The target is a CHC2 zinc finger domain-containing protein from an unclassified Sphingomonas: MPDLTELRALARAHVQLQDIVAETVDLSPQRSNLRGCCPFHPDTAAGLYVGANGHFHCFSCGSEGDVVDWTMRLYMIDEAGAIERLLPPAFGGGEGQPA

The starting binder is a nanobody of 123 residues: QVQLQESGGGLVQAGGSLRVSCAASGRTSSISIMAWFRQAPGKEREFLAAMLRKGKAIYGDSVRGRFTISRDYAKNSVDLQLDGLRPEDTAVYYCAALAFSDDSSSGPPTNYWGQGTQVTVSS

This is the structural model for those sequences.
């Protein structure tokens, strides 16, 4: 059974951060990044930045991370739950494989 | 500080409908996301739906099309309309909120949870 570190790497490779963020945030180009209003606090300053390196950072509230961290915070779930949402069931996502 | 109180649970026949409500009190202006989860005995807590501050709703795949989240501004609550209920929907339904712990909006927000309301669907 792959550990969470390997599964996190697969999720990052399988899912583009900007695509997931765009489902909840209106993103616009800012140089080499995308920019928008952070959903994790009452953001009116568009302080959320999403980089091509697959990392987001909100300069107001300090929320940051990769696609797994985004999913954990948005859905208020742990790392395993976030990976389950991001990967197809064949990678252990919604199937619930017994040991 | 945010306090959450669920209401509206109960017993309903299969195929029926129920509306559960989550009233927020305290520092409600610090809430960015309000969400509904459920947990059946012996099962993991399951995400159902969330309402973002700007009015966007997101849904879990297992309940898409059957459950509707909405905000009631008059009651300062976030409601979940449960339609087409099945015995498998029997669970404790929990309200959750993502909110700041202080007034400055600096630093990561914190999760707050209600005590839950029981929904029981008979066959």

The site has two main parts: target loops carrying F40, H41, P42 and C61, and a largely hydrophobic target patch around T24, L74, Y75 and M76. The nanobody's F100 lies against the loops, its I58 rests on the patch, and its I33 and L98 bridge the two.

Every structure and binding verdict here comes from computation, with no experiment behind it. Numbering runs sequentially along each chain rather than by an antibody scheme. Substitutions are always in the nanobody, and each variant is compared with the reference, the best design so far.

Problem: Is the S32F, G107L variant predicted to bind the target more strongly?

Solution: No, it appears to bind more weakly. In CDR1, S32 hydrogen-bonds to the backbone of target F40, while G107 in CDR3 grazes target C61. The variant cannot be placed reliably, so crowding by the larger side chains is only a guess.

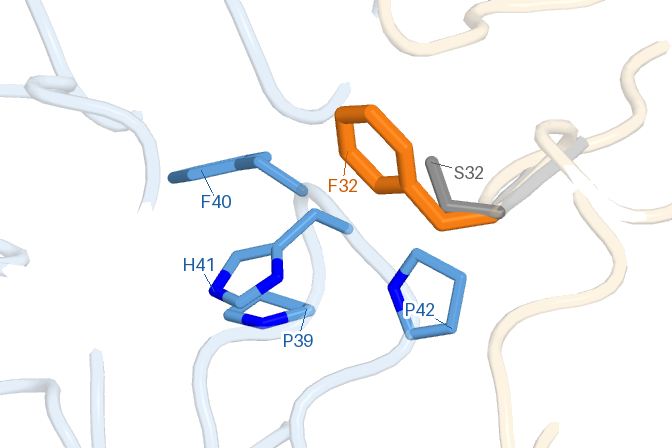
S32F overlaid on the earlier pose, with the old side chain gray, the new one orange and target P39, F40, H41 and P42 blue. Each close-up shows one of several predicted models, with close polar atoms joined by dashes; the description keeps to bonds found in a majority of the models.

Problem: Any binding benefit from L52F, Y59W and L98R?

Solution: None; they are a predicted liability, with no dependable pose. L52 touches target T24, Y59 skims target R85, and L98 sits against target F40 and M76. Arginine may be costly beside those last two nonpolar groups.

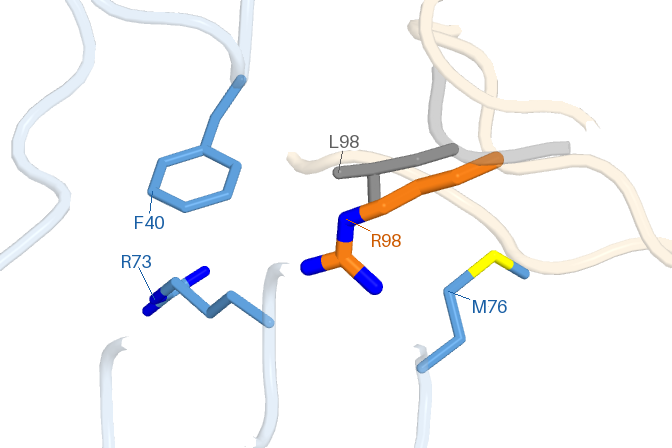
L98R beside target F40, R73 and M76.

Problem: Might L98Q with S105Y make this a weaker binder?

Solution: Not weaker; predicted stronger, in fact. Q98 gives up target F40, keeps M76, and hydrogen-bonds to both the side chain and backbone of target R73, which leucine's side chain cannot do. Y105 turns a marginal contact into packing against target H41 and P42.

Elsewhere, K54 gains a bond to the target's D43 backbone, while S32 loses its bond and F100 leaves target H41 and P42. Either substitution could drive the gain, and both enter the reference.

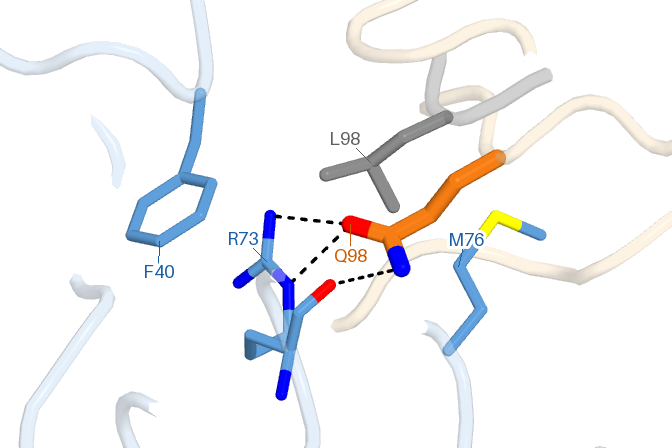
L98Q with target F40, R73 and M76.

Problem: Consider Y59L with A97P. Does the pair raise, lower or preserve binding?

Solution: It lowers predicted binding sharply. Y59 and A97 hardly reach the target, and the variant's placement is uncertain, so contacts explain little. Proline may distort the base of CDR3, next to Q98.

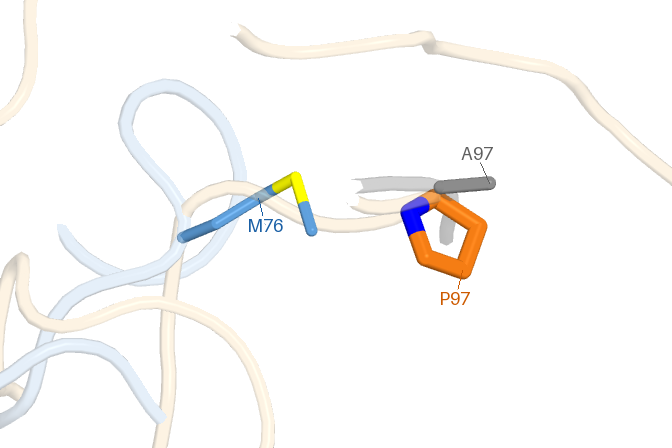
A97P overlaid on the earlier pose, near target M76.

Problem: Is the L52V, I58M, S106V, N111F variant expected to bind more strongly?

Solution: No, more weakly. L52, I58 and N111 together cover target T24, L74, Y75 and M76, while S106 is peripheral. Reshaping them all may spoil the fit, though no reliable pose shows how.

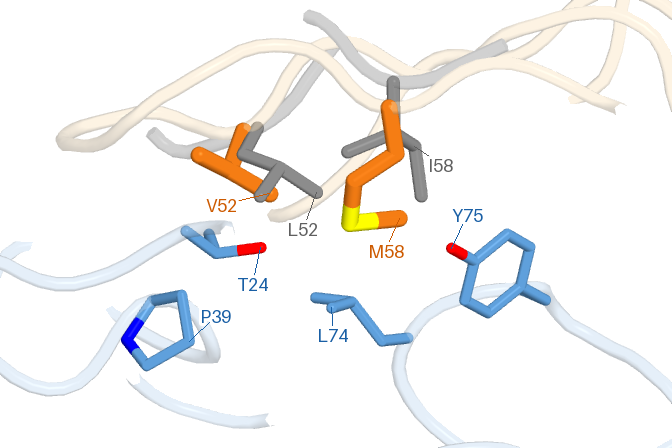
I58M and L52V near target T24, P39, L74 and Y75.

Problem: Do I33L, L52S and K54R bring any benefit?

Solution: None; the predicted loss is large, and the binding geometry unresolved. In the reference, I33 meets target F40 and M76, L52 meets target T24 and L74, and K54 bonds to target D43. Small, polar serine may leave the patch poorly covered, but its effect is not isolated.

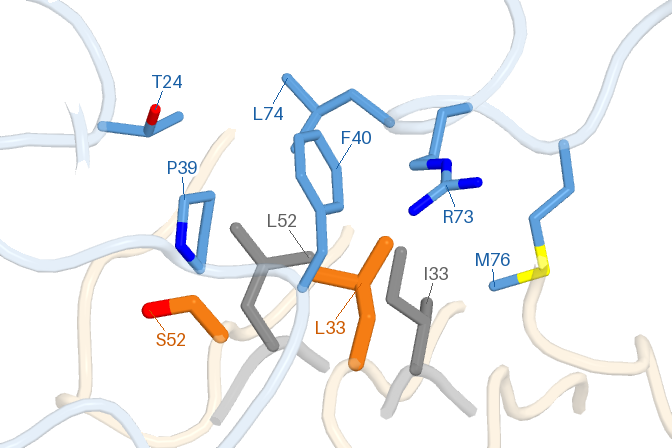
I33L and L52S near target T24, F40, L74 and M76.

Problem: Would S32I with K54V weaken the binder?

Solution: Yes, it is predicted to be far weaker, with no trustworthy pose. Branched isoleucine may not fit where S32 meets target F40, and valine lacks the reach and polar tip of K54, which bonds to the target's D43 backbone.

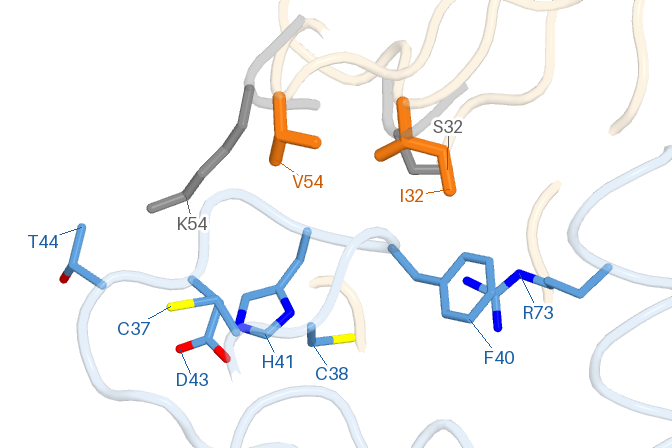
S32I and K54V near target F40, H41 and D43.

Problem: Consider R53W, I58L and D102S. Does binding rise, fall or hold?

Solution: Predicted binding rises greatly. R53 in CDR2 touches target H41 and P42; W53 spreads across target P39 through P42 and forms a backbone-to-backbone hydrogen bond with P39. A broad ring plausibly suits this loop of prolines and aromatics. S32 also regains its bond to target F40, and F100 packs there too.

L58 keeps target L74 and Y75, and position 102 has no lasting contact either way. Tryptophan is thus the likeliest contributor, though untested alone. All three substitutions carry forward.

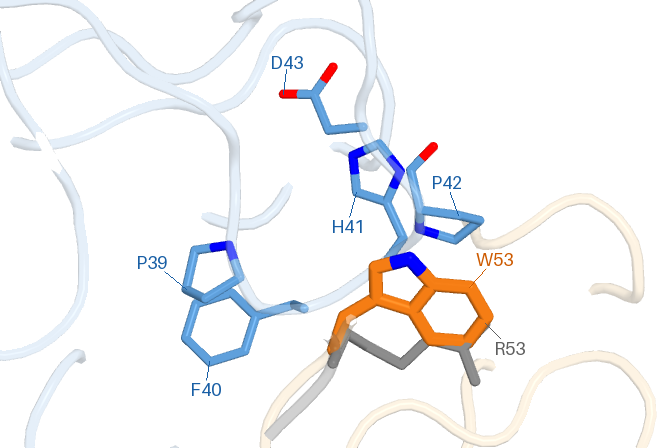
R53W along target P39 through D43.

Problem: Is the L52Y, A97S, G107T variant predicted to bind more tightly?

Solution: No, it appears weaker. Y52 keeps leucine's contacts and adds a bond to the target's L74 backbone, while S97 and T107 make little or no contact. W53 gains a bond too, but Q98 loses the target's R73 backbone, I33 loses target M76, and F100 loses target F40. The new hydrogen bonds apparently do not repay those losses.

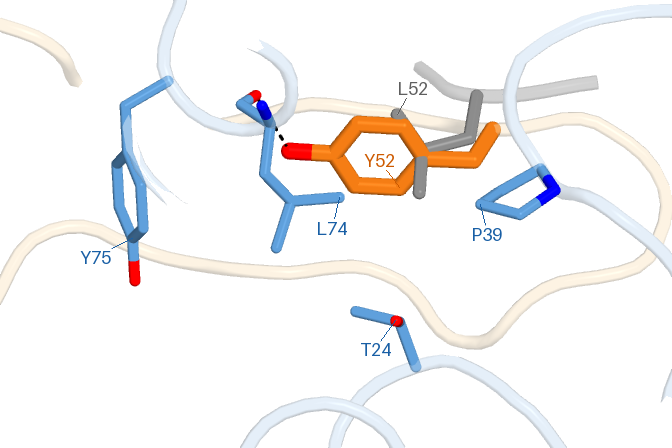
L52Y among target T24, P39, L74 and Y75.

Problem: Any gain from L58N, F100W and Y105F?

Solution: None; they are a heavy predicted liability. Asparagine puts a polar amide where L58 meets target L74 and Y75, and tryptophan may crowd target F40 and C61. Y105, against target H41 and P42, loses its hydroxyl. Without a settled pose, the cause stays open.

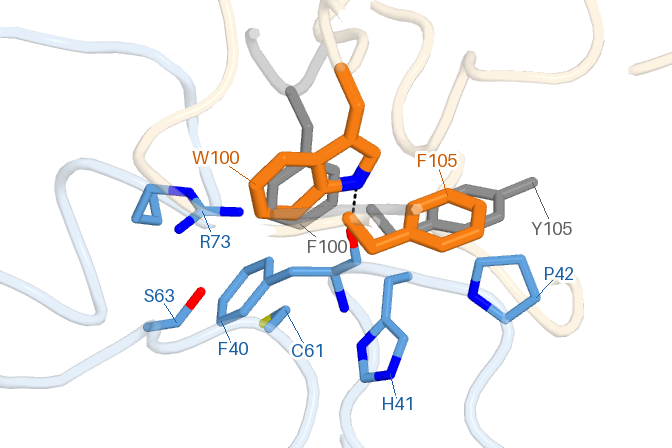
F100W and Y105F near target F40, H41, P42 and C61.

Problem: Might W53R, Q98L and N111V make a weaker binder?

Solution: Yes, much weaker by prediction, and hard to place. They remove the ring on target P39 through P42, the amide bonding to target R73, and the asparagine bonding to the target's A99 backbone. Any of these losses could matter.

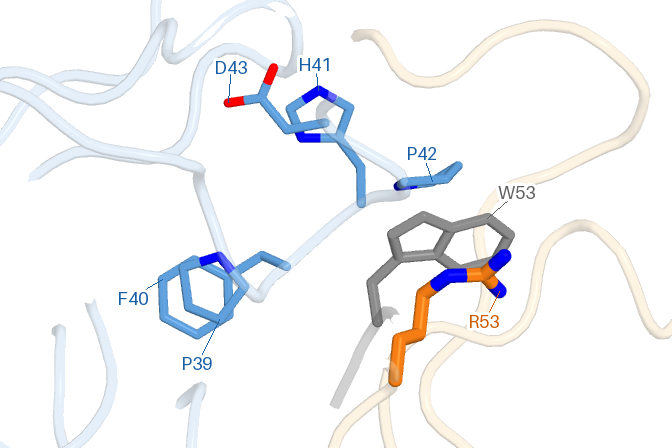
W53R beside target P39 through D43.

Problem: Take S32G, I33L, L52N and F100M. Do they raise, lower or preserve binding?

Solution: They preserve it in the model, and the reference stays. G32 loses the bond to target F40, L33 and M100 trade F40 for target L74 and H41 respectively, and N52 keeps only target P39. W53 exchanges its bond to P39 for bonds to the target's C38 and H41 backbone, which may compensate.

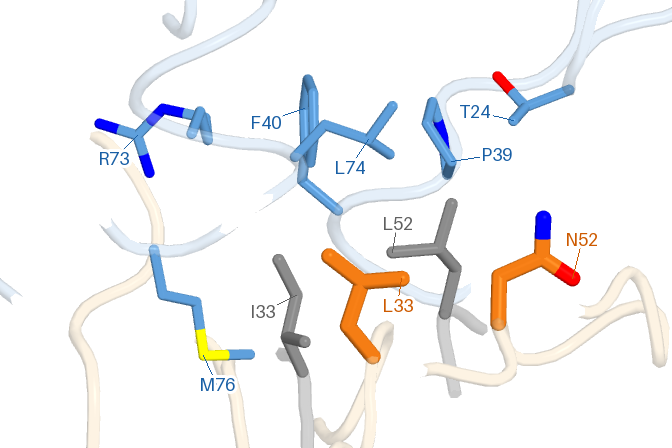
I33L and L52N near target T24, P39, F40, L74 and M76.

Problem: Is the F100Y, S101D, Y105S, P108L variant predicted to bind more strongly?

Solution: Yes, it appears stronger. Y100 keeps target C61, shifts from target F40 to H41, and bonds to the target's S60 backbone, plausibly through its new hydroxyl. L108 reaches target G62, where proline had no lasting contact. Position 101 stays out of the interface, and S105 gives up target H41 and P42, so Y105 is dispensable in this setting. The four share the credit and enter the reference.

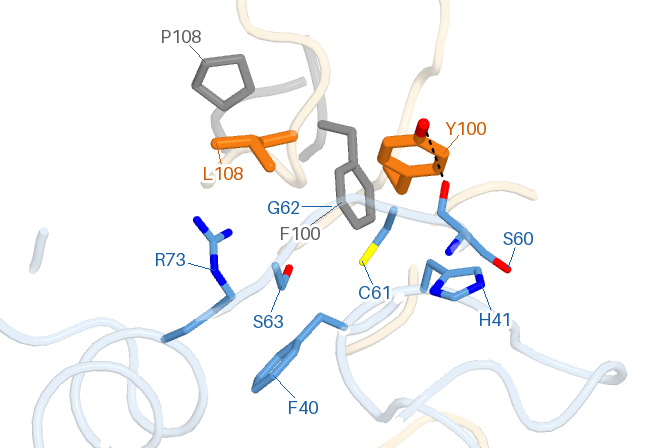
F100Y and P108L near target H41, S60, C61 and G62.

Problem: Any advantage in I33V, A35G, Y100W and G107R?

Solution: None; predicted binding falls steeply, leaving no clear pose. Shrinking I33 and A35 may open a gap around target M76, while tryptophan and arginine add bulk near target C61. Tryptophan also lacks the hydroxyl that probably reaches target S60.

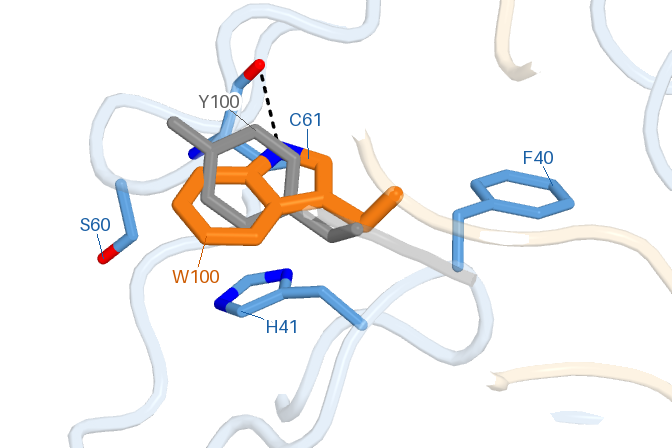
Y100W beside target F40, H41, S60 and C61.

Problem: Would L58I, Y100F and L108P weaken binding?

Solution: No, predicted binding is about equivalent, and the reference is retained. I58 still meets target L74 and Y75, P108 meets target G62, and F100 keeps target H41 and C61 without bonding to S60. That cautions against crediting the earlier gain to this hydrogen bond or to L108 alone.

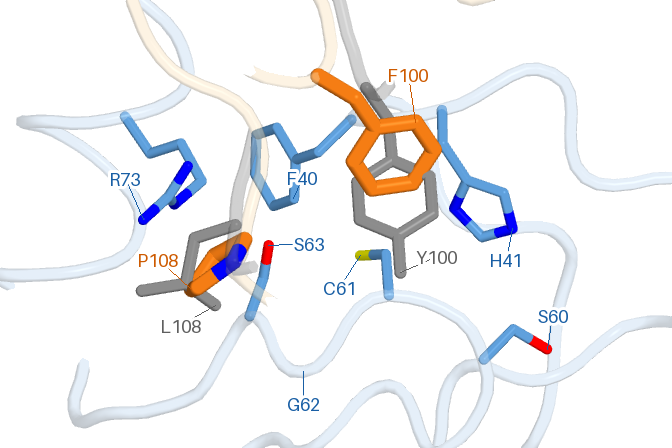
Y100F and L108P near target H41, S60, C61 and G62.

Problem: Consider S29W, L58F, Y100H and G107D. Is binding raised, lowered or preserved?

Solution: Lowered, by prediction. W29 remains peripheral, F58 adds target T24, and D107 settles against target C61, but H100 keeps only target H41. L52 loses target L74, and W53 loses target C38 and P39. The larger F58 may displace its CDR2 neighbours, or the smaller H100 may cover too little.

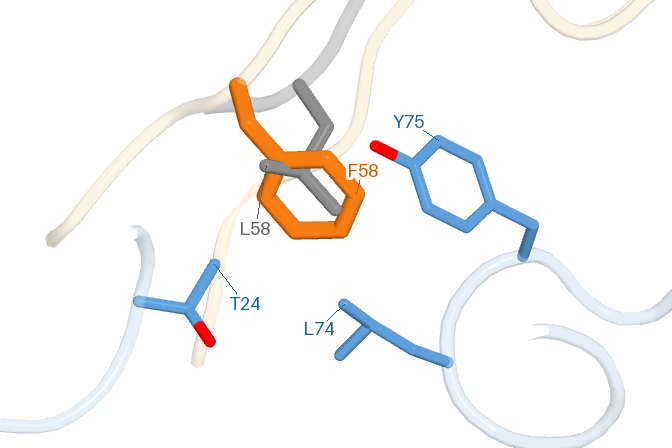
L58F with target T24, L74 and Y75.

Problem: Is the S30T, Y100F variant expected to bind more strongly?

Solution: No, it appears comparable, so the reference stands. Position 30 only brushes target P42 either way. F100 lies against target H41, S60 and C61 with no hydrogen bond, again suggesting that the ring matters more than the hydroxyl.

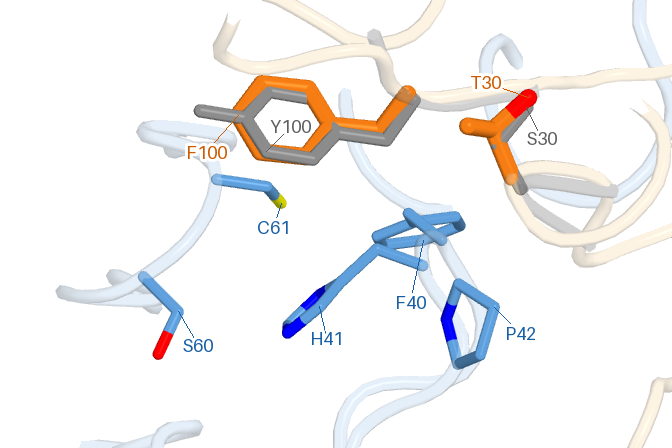
Y100F and S30T near target H41, P42, S60 and C61.

Problem: Any benefit from Q98I with N111I?

Solution: None; the pair is a severe predicted liability, with no convincing pose. Q98 and N111 bond to the target backbone at R73 and A99. Isoleucine's side chain cannot do so, which may leave those polar groups without partners.

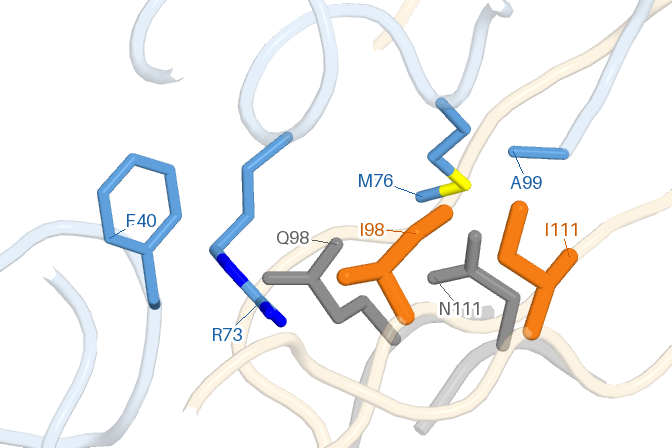
Q98I and N111I overlaid on the earlier pose, near target F40, R73, M76 and A99.

Problem: Might W53K, Q98R, Y100S and P109G give a weaker binder?

Solution: Yes, far weaker in the prediction, and its orientation is uncertain. Both rings on target H41 disappear, as do the glutamine bonding to target R73 and the proline against target F40 and C61. Lost packing and a looser CDR3 are plausible causes.

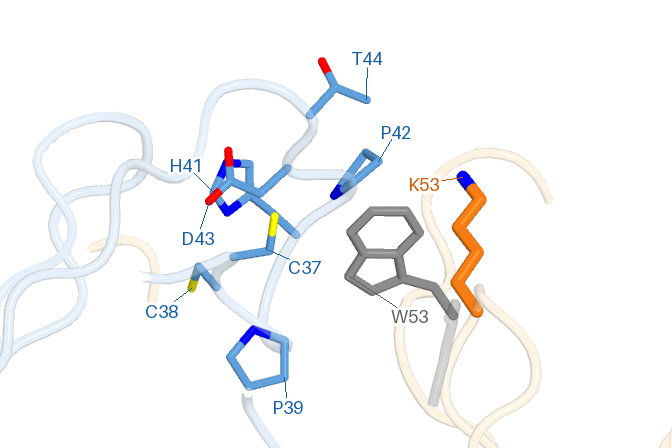
W53K near target C38, P39, H41, P42 and D43.

The best design overall carries R53W, I58L, L98Q, F100Y, S101D, D102S and P108L. It has a confidently modelled interface and is predicted to bind far better than the start: QVQLQESGGGLVQAGGSLRVSCAASGRTSSISIMAWFRQAPGKEREFLAAMLWKGKALYGDSVRGRFTISRDYAKNSVDLQLDGLRPEDTAVYYCAAQAYDSDSSSGLPTNYWGQGTQVTVSS

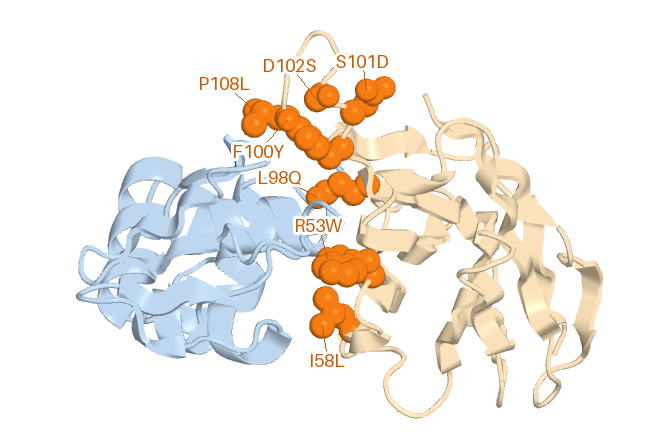
The final complex, with the target pale blue, the binder pale orange and side chains that differ from the start as orange spheres.

The predictions favor a binder that covers both parts of the site, although no substitution is tested alone. On the target loops, they favor tryptophan at binder position 53, against target P39, H41 and P42, and tyrosine or phenylalanine at 100, against target H41 and C61. Methionine at 100 is tolerated in one combination. A small residue at 32 and the native P109 fit beside target F40.

On the target's L74, Y75 and M76 patch, they favor medium aliphatic side chains at binder positions 33, 52 and 58, supported by framework F37 and F47, though N52 is tolerated once. Neutral amides at 98 and 111 supply hydrogen bonds to the target backbone.

The predictions disfavor combinations with bulk at 32, tryptophan at 100, proline at 97, larger residues at 107, or hydrophobic or charged replacements for those amides. An added hydrogen bond is no assurance of better predicted binding when existing contacts are lost with it.